# Reading an antibody interface with a FecR domain

A tyrosine projects from a strand of the target, a FecR protein domain-containing protein from Pseudomonadaceae, and meets both chains of an antibody Fv. Around it lie nonpolar side chains, several arginines and a lysine. All structures and binding effects described here are computed, with none measured in a laboratory.

Target: MPEVIGLVRSVDGASRFINRGQVAPVRLGQALVVGAVLETDQGRLGLALNDGTRLVLGPDSRLRLAAFEFAPARRALGFRARLERGSLYLKGGELTRLAEAALRIDTADGQVTLDGAAGVLVRAGR

Starting antibody: VH: EVTLKESGPALVKPTQTLTLTCTFSGFSLSTSYDDFGWIRQPPGKALEWLANIDYKDYKDYNPSLKNRLTISKDTSKNQVVLTMTNMDPVDTATYYCARNFQRWFDVWGQGTMVTVSS VL: DIQMTQSPSSLSASVGDRVTITCLASEDIGNDLAWYQQKPGKAPKLLIYATAFLQSGVPSRFSGSGSGTDYTLTISSLQPEDFATYYCQQSWDTSLTFGGGTKVEIK

The two are predicted to dock like this:
């Protein structure tokens, strides 16, 4: 029973939700879970995580949701994702306000960590 | 295909209240996770944001106009409505409704010109 | 309120030219920036969002860049259909603001 960590708030163009070997078109309101992969063609996906973190997956992009914990009372705070291709915009939510280095995006070229609420652009190689 | 269309009076007298309606086709407000806003443009001038309403019905207003503006949704009619009180000739503009995601407006109506004069 | 200052206010260019338009924010807006194109008598059209992401259906000759307070829209090879007014818009603040516009005219 995977816990829902966020949802899709914007869909433009064709995209896929890949989870546990199943591939489906992304729909507005699609629940996000750890282990899922999101993939865009020429459009985009707008995502909101449970802590208020906002993501926009740009065109020709592939994002793997690796880990998410948002339980401030237990001090379990973090989000990890891998941008395997394309571009990602992030704007931090409560995770980045409550904990340093709580958000980490991995790419083939290295890691990007976020502090604070500033919007950050991450690009993976071709 | 999503489309938006503004409707309302073309001419308003000073001090009157303006009511503008944005009607949607190609999707339903009752199931949408999109946000909607109103932007105006005086003739020959820049764009000015007026108001936004999110999918949970939270509202934000341009602070300089806050006491004069009300934004709302009517999901039964698939409409977003803007009300602006105490109209003045300086409020003469084309008024647009627009859909947004994260406050970036990706679908616009054609606009409706509102003239305020006696 | 965050003020958005566009420059130039107008420019003249020929088909094929590289055109650069700048937008300066009065404070750091964290890449929360969009660019719009508007032709006379028409509604604005979203070109670029999140500083650099191309809206679907927009030609790849359009690109955006910048960070902090300084942002740029570039048209790599101007086409006849690109003569229009361009606006930037910040969404960092709850009070959204637009730049004053840049009119791109045929030389």
């Amino acid at each position: 029973m995977p816990e829902v960590i966020g949802l899709v708030r914007s869909v433009d163009g064709a995209s896929r939700f890949i989870n546990r070997g199943q591939v489906a078109p992304v729909r507005l309101g699609q629940a996000l879970v750890v282990g899922a992969v999101l993939e865009t063609d020429q459009g985009r996906l707008g995502l909101a995580l449970n802590d208020g973190t906002r993501l926009v997956l740009g065109p020709d992009s592939r994002l793997r949701l690796a880990a998410f914990e948002f339980a401030p009372a237990r001090r379990a705070l973090g989000f990890r994702a891998r941008l395997e291709r394309g571009s990602l915009y992030l704007k931090g939510g409560e995770l980045t306000r409550l904990a340093e280095a709580a958000l980490r995006i991995d790419t083939a070229d290295g890691q990007v960590t976020l502090d604070g609420a500033a919007g950050v652009l991450v690009r993976a190689g071709r | 295909e999503v489309t938006l269309k503004e409707s309302g009076p073309a001419l308003v007298k000073p001090t009157q209240t303006l009511t503008l309606t944005c009607t949607f086709s190609g999707f339903s407000l009752s199931t949408s996770y999109d946000d909607f806003g109103w932007i105006r443009q005086p003739p020959g001038k820049a764009l000015e944001w007026l108001a936004n309403i999110d999918y949970k019905d939270y509202k934000d207003y341009n602070p300089s106009l806050k006491n004069r503006l009300t934004i709302s949704k009517d999901t039964s009619k698939n409409q977003v409505v803007l009300t602006m009180t105490n109209m003045d000739p300086v409020d003469t503009a084309t008024y647009y409704c627009a859909r947004n995601f994260q406050r970036w407006f990706d679908v616009w109506g054609q606009g409706t010109m509102v003239t305020v004069s006696s | 309120d965050i003020q958005m200052t566009q420059s130039p206010s107008s420019l003249s260019a020929s088909v094929g030219d590289r055109v650069t338009i700048t937008c300066l924010a009065s404070e750091d807006i964290g890449n929360d920036l969009a660019w719009y194109q508007q032709k006379p008598g028409k509604a604005p059209k979203l070109l670029i969002y999140a500083t650099a992401f191309l809206q679907s259906g927009v030609p790849s000759r359009f690109s955006g860049s910048g960070s902090g307070t300084d942002y740029t829209l570039t048209i790599s090879s101007l086409q006849p259909e690109d003569f229009a007014t361009y606006y930037c818009q910040q969404s960092w603040d709850t009070s959204l603001t637009f730049g004053g516009g840049t009119k791109v005219e045929i030389k």

Antibody residues are marked HC (heavy chain) or LC (light chain) and numbered sequentially along each chain. Unmarked residues, such as that tyrosine, Y89, belong to the target. Each mutant is made from and compared with the baseline, the best design so far.

## 1. What follows from LC A to E at position 50 with F to L at position 53?

Prediction: The mutant scores far below the baseline.

LC A50 rests against Y89, while LC F53 covers V56, G58, S87, L88, Y89 and L121. The mutant cannot be placed reliably. Glutamate may crowd Y89, or leucine may cover this largely nonpolar patch less fully than a ring.

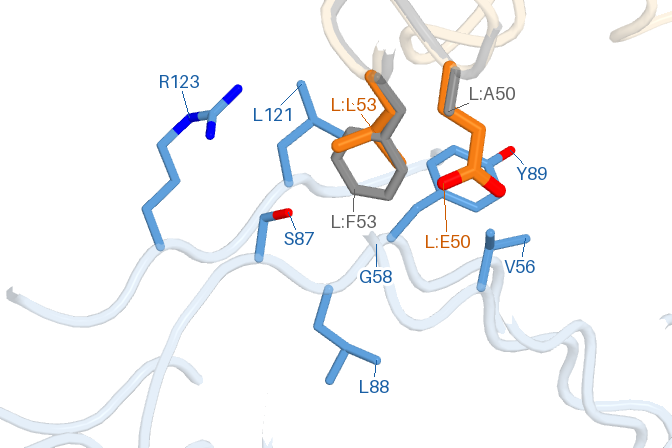
LC A50 to E and F53 to L, overlaid on the earlier pose near V56, Y89 and L121, with old side chains gray, new ones orange and target residues blue. The close-ups each come from a single predicted structure, whose polar contacts are dashed; a bond that most other predictions lack is treated as absent in the text.

## 2. What does LC D to Y at position 32 do?

Prediction: Modelled affinity decreases sharply.

LC D32 forms a salt bridge with K91 and a hydrogen bond with Y89. No dependable pose emerges for the mutant. Tyrosine removes the charge, but its bulk beside Y89 may be the greater difficulty.

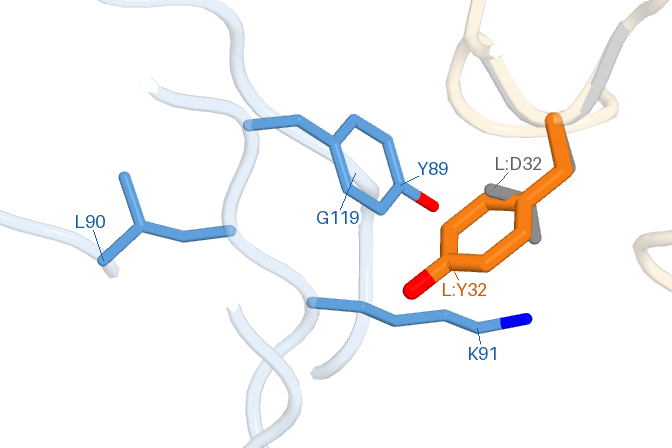
LC D32 to Y, overlaid on the earlier pose near Y89 and K91.

## 3. How does LC G to L at position 30 fare?

Prediction: It is inferior by the score.

LC G30 makes a backbone-to-backbone hydrogen bond with G119. The new contacts are uncertain, though a branched, nonpolar side chain may fit poorly against this target loop.

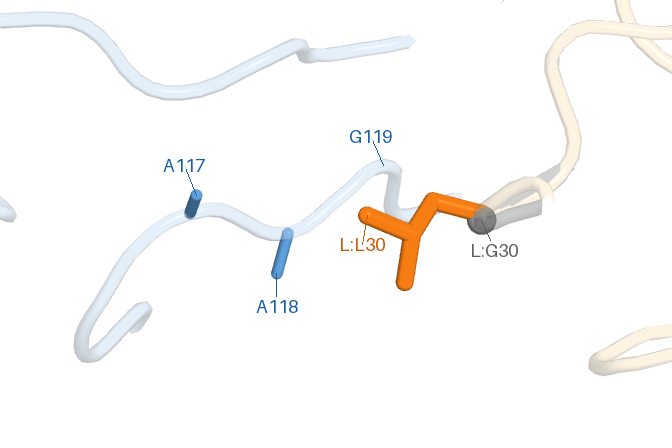
LC G30 to L beside A117, A118 and G119.

## 4. What about HC F to Y at position 101 with Q to H at position 102?

Prediction: The computed effect is negative.

HC F101 lies against S10 and R44. HC Q102 contacts R54 and hydrogen-bonds to the L55 backbone. Without a trustworthy mutant pose, the cause is unclear: either the added hydroxyl or the stiffer histidine could disturb the fit.

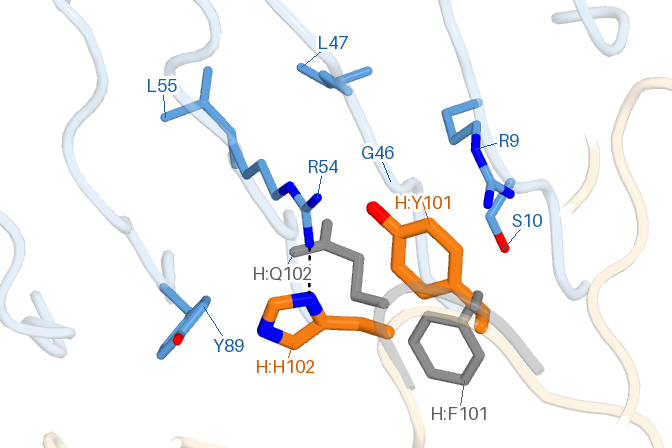
HC F101 to Y and Q102 to H near S10, R54 and L55.

## 5. What happens with LC G to N at position 30?

Prediction: Modelled affinity increases, and this becomes the baseline.

LC N30 trades the backbone hydrogen bond with G119 for one with Y89, while leaning on G119. LC N31 shifts from G119 and L121 to Y89, LC W92 reaches G119, and LC D32 loses its hydrogen bond to Y89. Asparagine tolerates some backbone shapes typical of glycine, which may let the loop resettle where leucine could not.

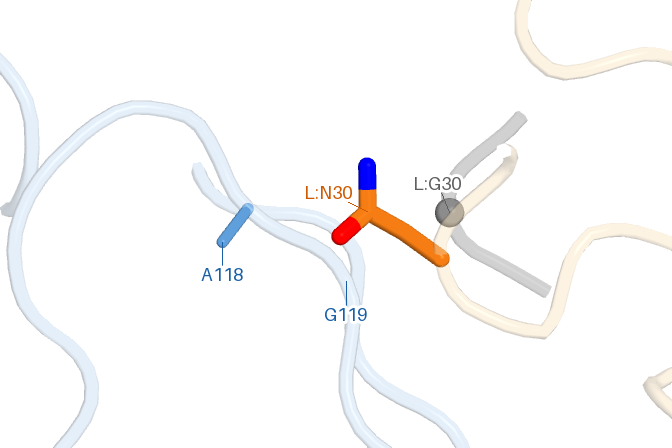
LC G30 to N beside A118 and G119.

## 6. How do HC Y to F at position 33 and LC D to G at position 32 combine?

Prediction: The pair scores above the baseline and is carried forward.

HC F33 keeps the contacts with L7, L28 and G29 and recovers the starting design's packing and backbone hydrogen bond with R9. LC G32 gives up the K91 salt bridge and only grazes Y89. Elsewhere, HC F101 reaches V56 and LC F53 reaches P59.

A plain ring may suit the leucines, or glycine may relieve crowding. Neither replacement is tested alone, but the salt bridge appears dispensable here.

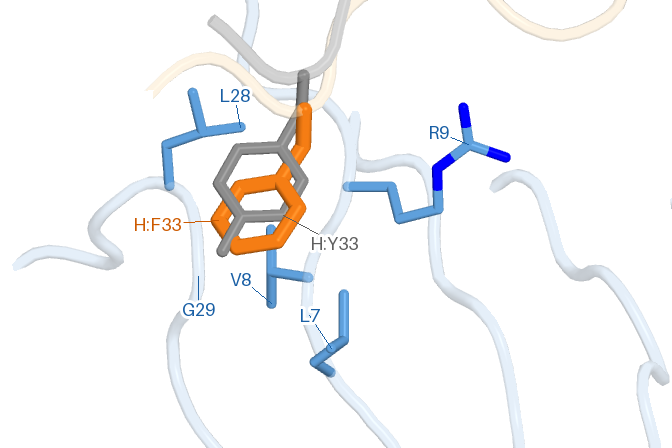
HC Y33 to F among L7, R9, L28 and G29.

## 7. What comes of HC D to E at position 106 with LC G to M at position 32?

Prediction: Together they are expected to destabilize the complex greatly.

HC D106 pairs with the charge of R44, and LC G32 sits at the edge of Y89. The mutant's placement is unresolved. A longer acid might misalign the salt bridge, while methionine brings bulk where tyrosine also fared badly.

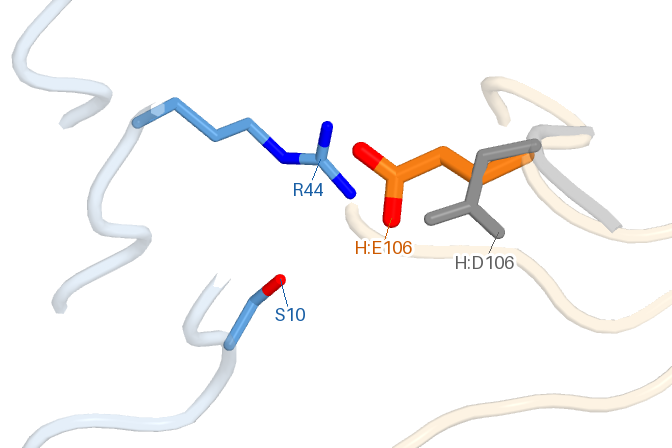
HC D106 to E, overlaid on the earlier pose near S10 and R44.

## 8. What about HC S to G at position 32 with R to L at position 103?

Prediction: The mutant is superior by the score and becomes the baseline.

Neither position touches the target consistently, before or after. LC N31 and LC T51 gain contact with L121, while HC F33 loses packing against L7 and R9, and HC F101 leaves V56. These shifts do not clearly explain the gain. Removing a positive charge near an arginine-rich surface may help, as may altered loop flexibility.

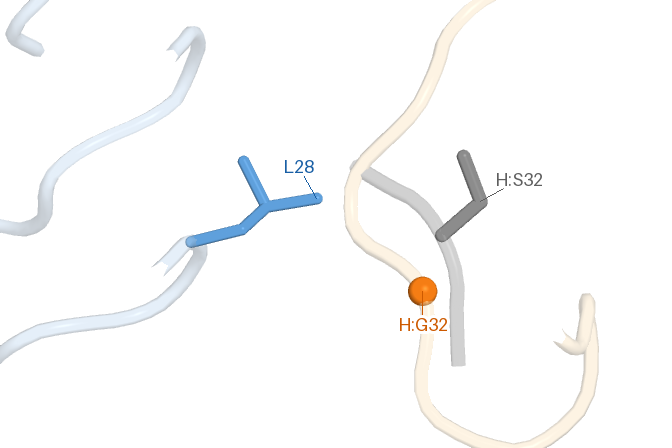
HC S32 to G, shown with L28.

## 9. What follows from LC N to G at position 30 with W to F at position 92?

Prediction: Computed affinity is essentially unchanged, so the baseline stays.

LC G30 loses the backbone hydrogen bond to Y89 and merely brushes the target. LC F92 retains tryptophan's contacts with K91, A117 and A118, but not G119. The smaller ring seems adequate, although the replacements could offset each other.

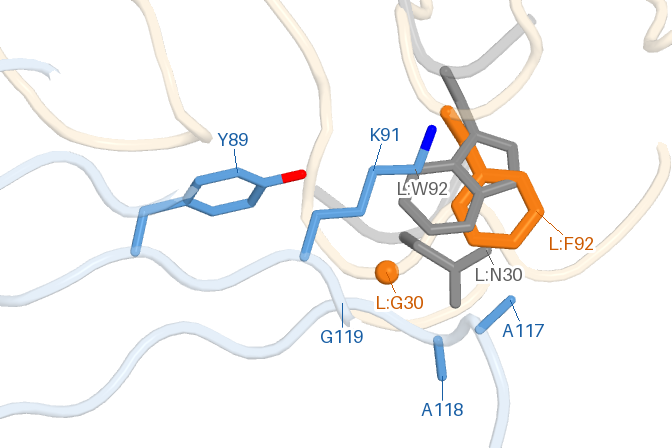
LC N30 to G and W92 to F near Y89, K91 and G119.

## 10. What does LC A to T at position 50 do?

Prediction: The computed effect is strongly negative.

The methyl group of LC A50 sits against Y89, and the mutant yields no reliable pose. This lone replacement suggests there is little room for a branched, more polar side chain, consistent with the glutamate in mutant 1.

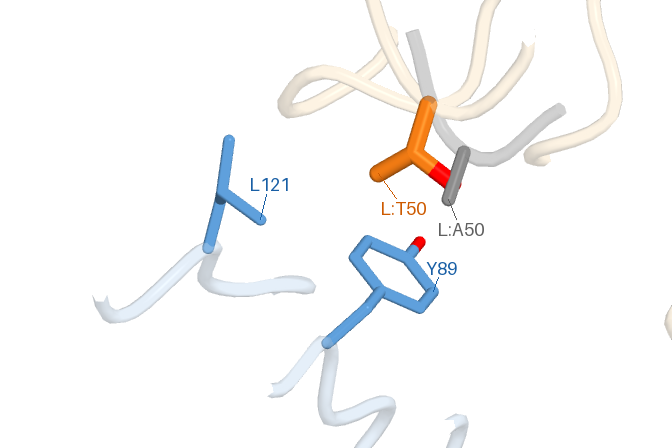
LC A50 to T beside Y89 and L121.

## 11. How do HC F to Y at position 101 and Q to F at position 102 fare?

Prediction: They score far below the baseline.

HC Y101 keeps S10 but leaves R44, reaching R9, G46 and V56 and hydrogen-bonding to the G46 and L47 backbones. HC F102 spreads beyond R54 to G46, L47, L55 and V56. The richer contacts do not explain the outcome, though lost packing against R44 may contribute.

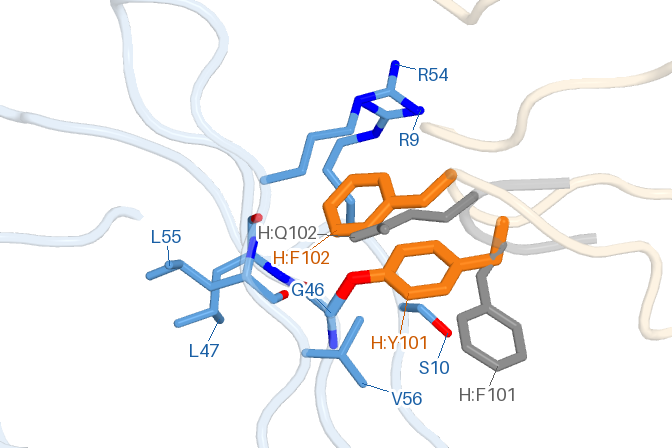
HC F101 to Y and Q102 to F near S10, G46, L47 and R54.

## 12. What happens with LC Y to F at position 49 and F to V at position 53?

Prediction: Modelled affinity decreases steeply.

The framework residue LC Y49 lies against R44 and V56, next to the broad patch under LC F53. The new arrangement is uncertain. Valine probably cannot span that patch, but the lost hydroxyl may also matter.

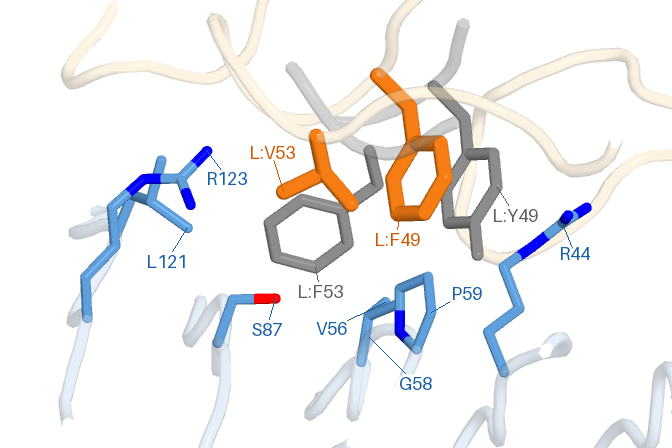
LC Y49 to F and F53 to V near R44, V56 and L121.

## 13. What about LC Y to M at position 49 with S to N at position 56?

Prediction: This mutant is far inferior by the score.

LC M49 keeps R44 but loses V56, and LC N56 lacks serine's hydrogen bond to D12. The salt bridge from HC D106 to R44 also disappears. New hydrogen bonds, from the LC L54 backbone to R44 and from HC Q102 to the L47 backbone, apparently do not compensate.

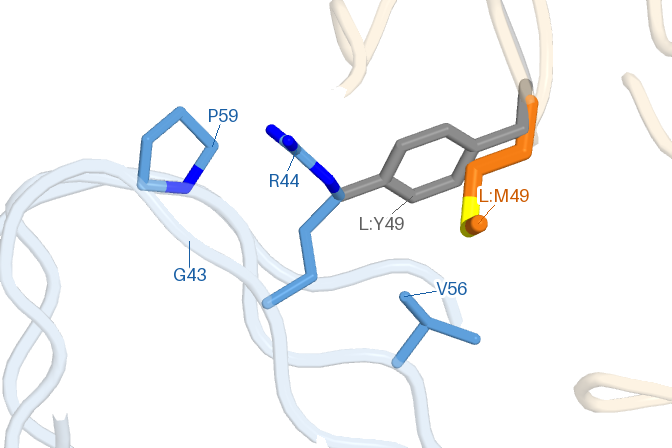
LC Y49 to M beside R44 and V56.

## 14. What comes of HC F to M at position 101 with LC Y to F at position 49?

Prediction: The pair is expected to destabilize the complex severely.

HC M101 still meets S10 and R44, and LC F49 still meets R44 and V56. LC T51 loses L121, but it does so in the neutral mutant 9 too, so the contacts offer little explanation. The missing HC ring or LC hydroxyl may matter around R44.

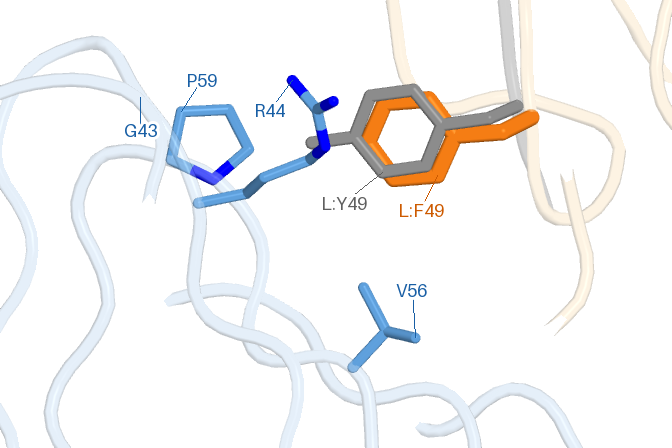
LC Y49 to F near R44, V56 and P59.

## 15. What does LC Y to W at position 49 do?

Prediction: Computed affinity decreases greatly.

LC W49 keeps R44 and V56 and adds G58, while LC F53 loses V56 and LC T51 loses L121. The larger ring may displace its neighbors from the nonpolar patch.

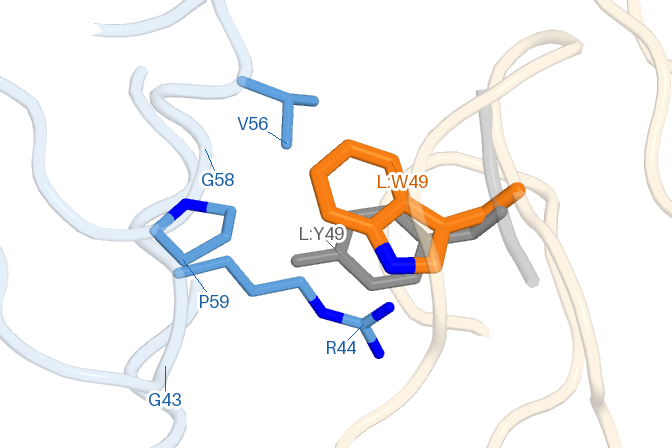
LC Y49 to W near R44, V56 and G58.

## What the target asks of a binder

Mutant 8 is the best overall and scores far above the start. It carries HC G32, HC F33, HC L103, LC N30 and LC G32.

Final antibody: VH: EVTLKESGPALVKPTQTLTLTCTFSGFSLSTGFDDFGWIRQPPGKALEWLANIDYKDYKDYNPSLKNRLTISKDTSKNQVVLTMTNMDPVDTATYYCARNFQLWFDVWGQGTMVTVSS VL: DIQMTQSPSSLSASVGDRVTITCLASEDINNGLAWYQQKPGKAPKLLIYATAFLQSGVPSRFSGSGSGTDYTLTISSLQPEDFATYYCQQSWDTSLTFGGGTKVEIK

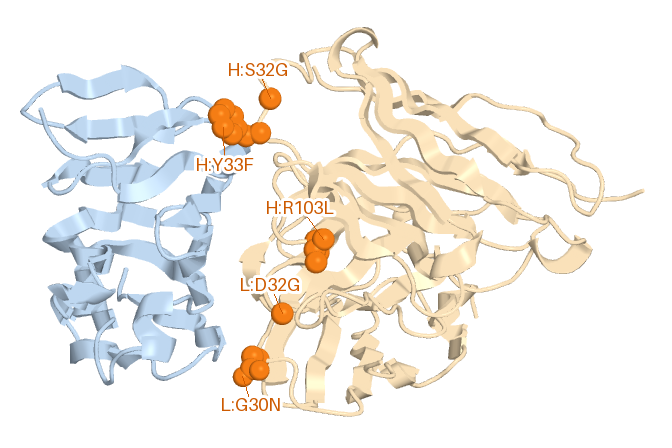
The final complex, with the target pale blue, the antibody pale orange and side chains that differ from the start as orange spheres.

Around Y89, the predictions favor small residues at LC 32 and LC 50, asparagine at LC 30, and a broad aromatic ring at LC 53. HC W104 also rests on Y89, while an aromatic at LC 92 covers K91, A117 and A118.

Around R44, they favor keeping LC Y49, HC F101 and the short acid HC D106, with LC S56 hydrogen-bonding to nearby D12. HC F33 supplies a ring against L28 and G29, and HC D35, never varied, pairs with R9.

The predictions argue against bulk at LC 32 or LC 50, leucine at LC 30, smaller aliphatic residues at LC 53, and even conservative replacements around R44. Many of these lessons rest on paired replacements and remain tentative. Extra contacts alone do not ensure higher predicted affinity.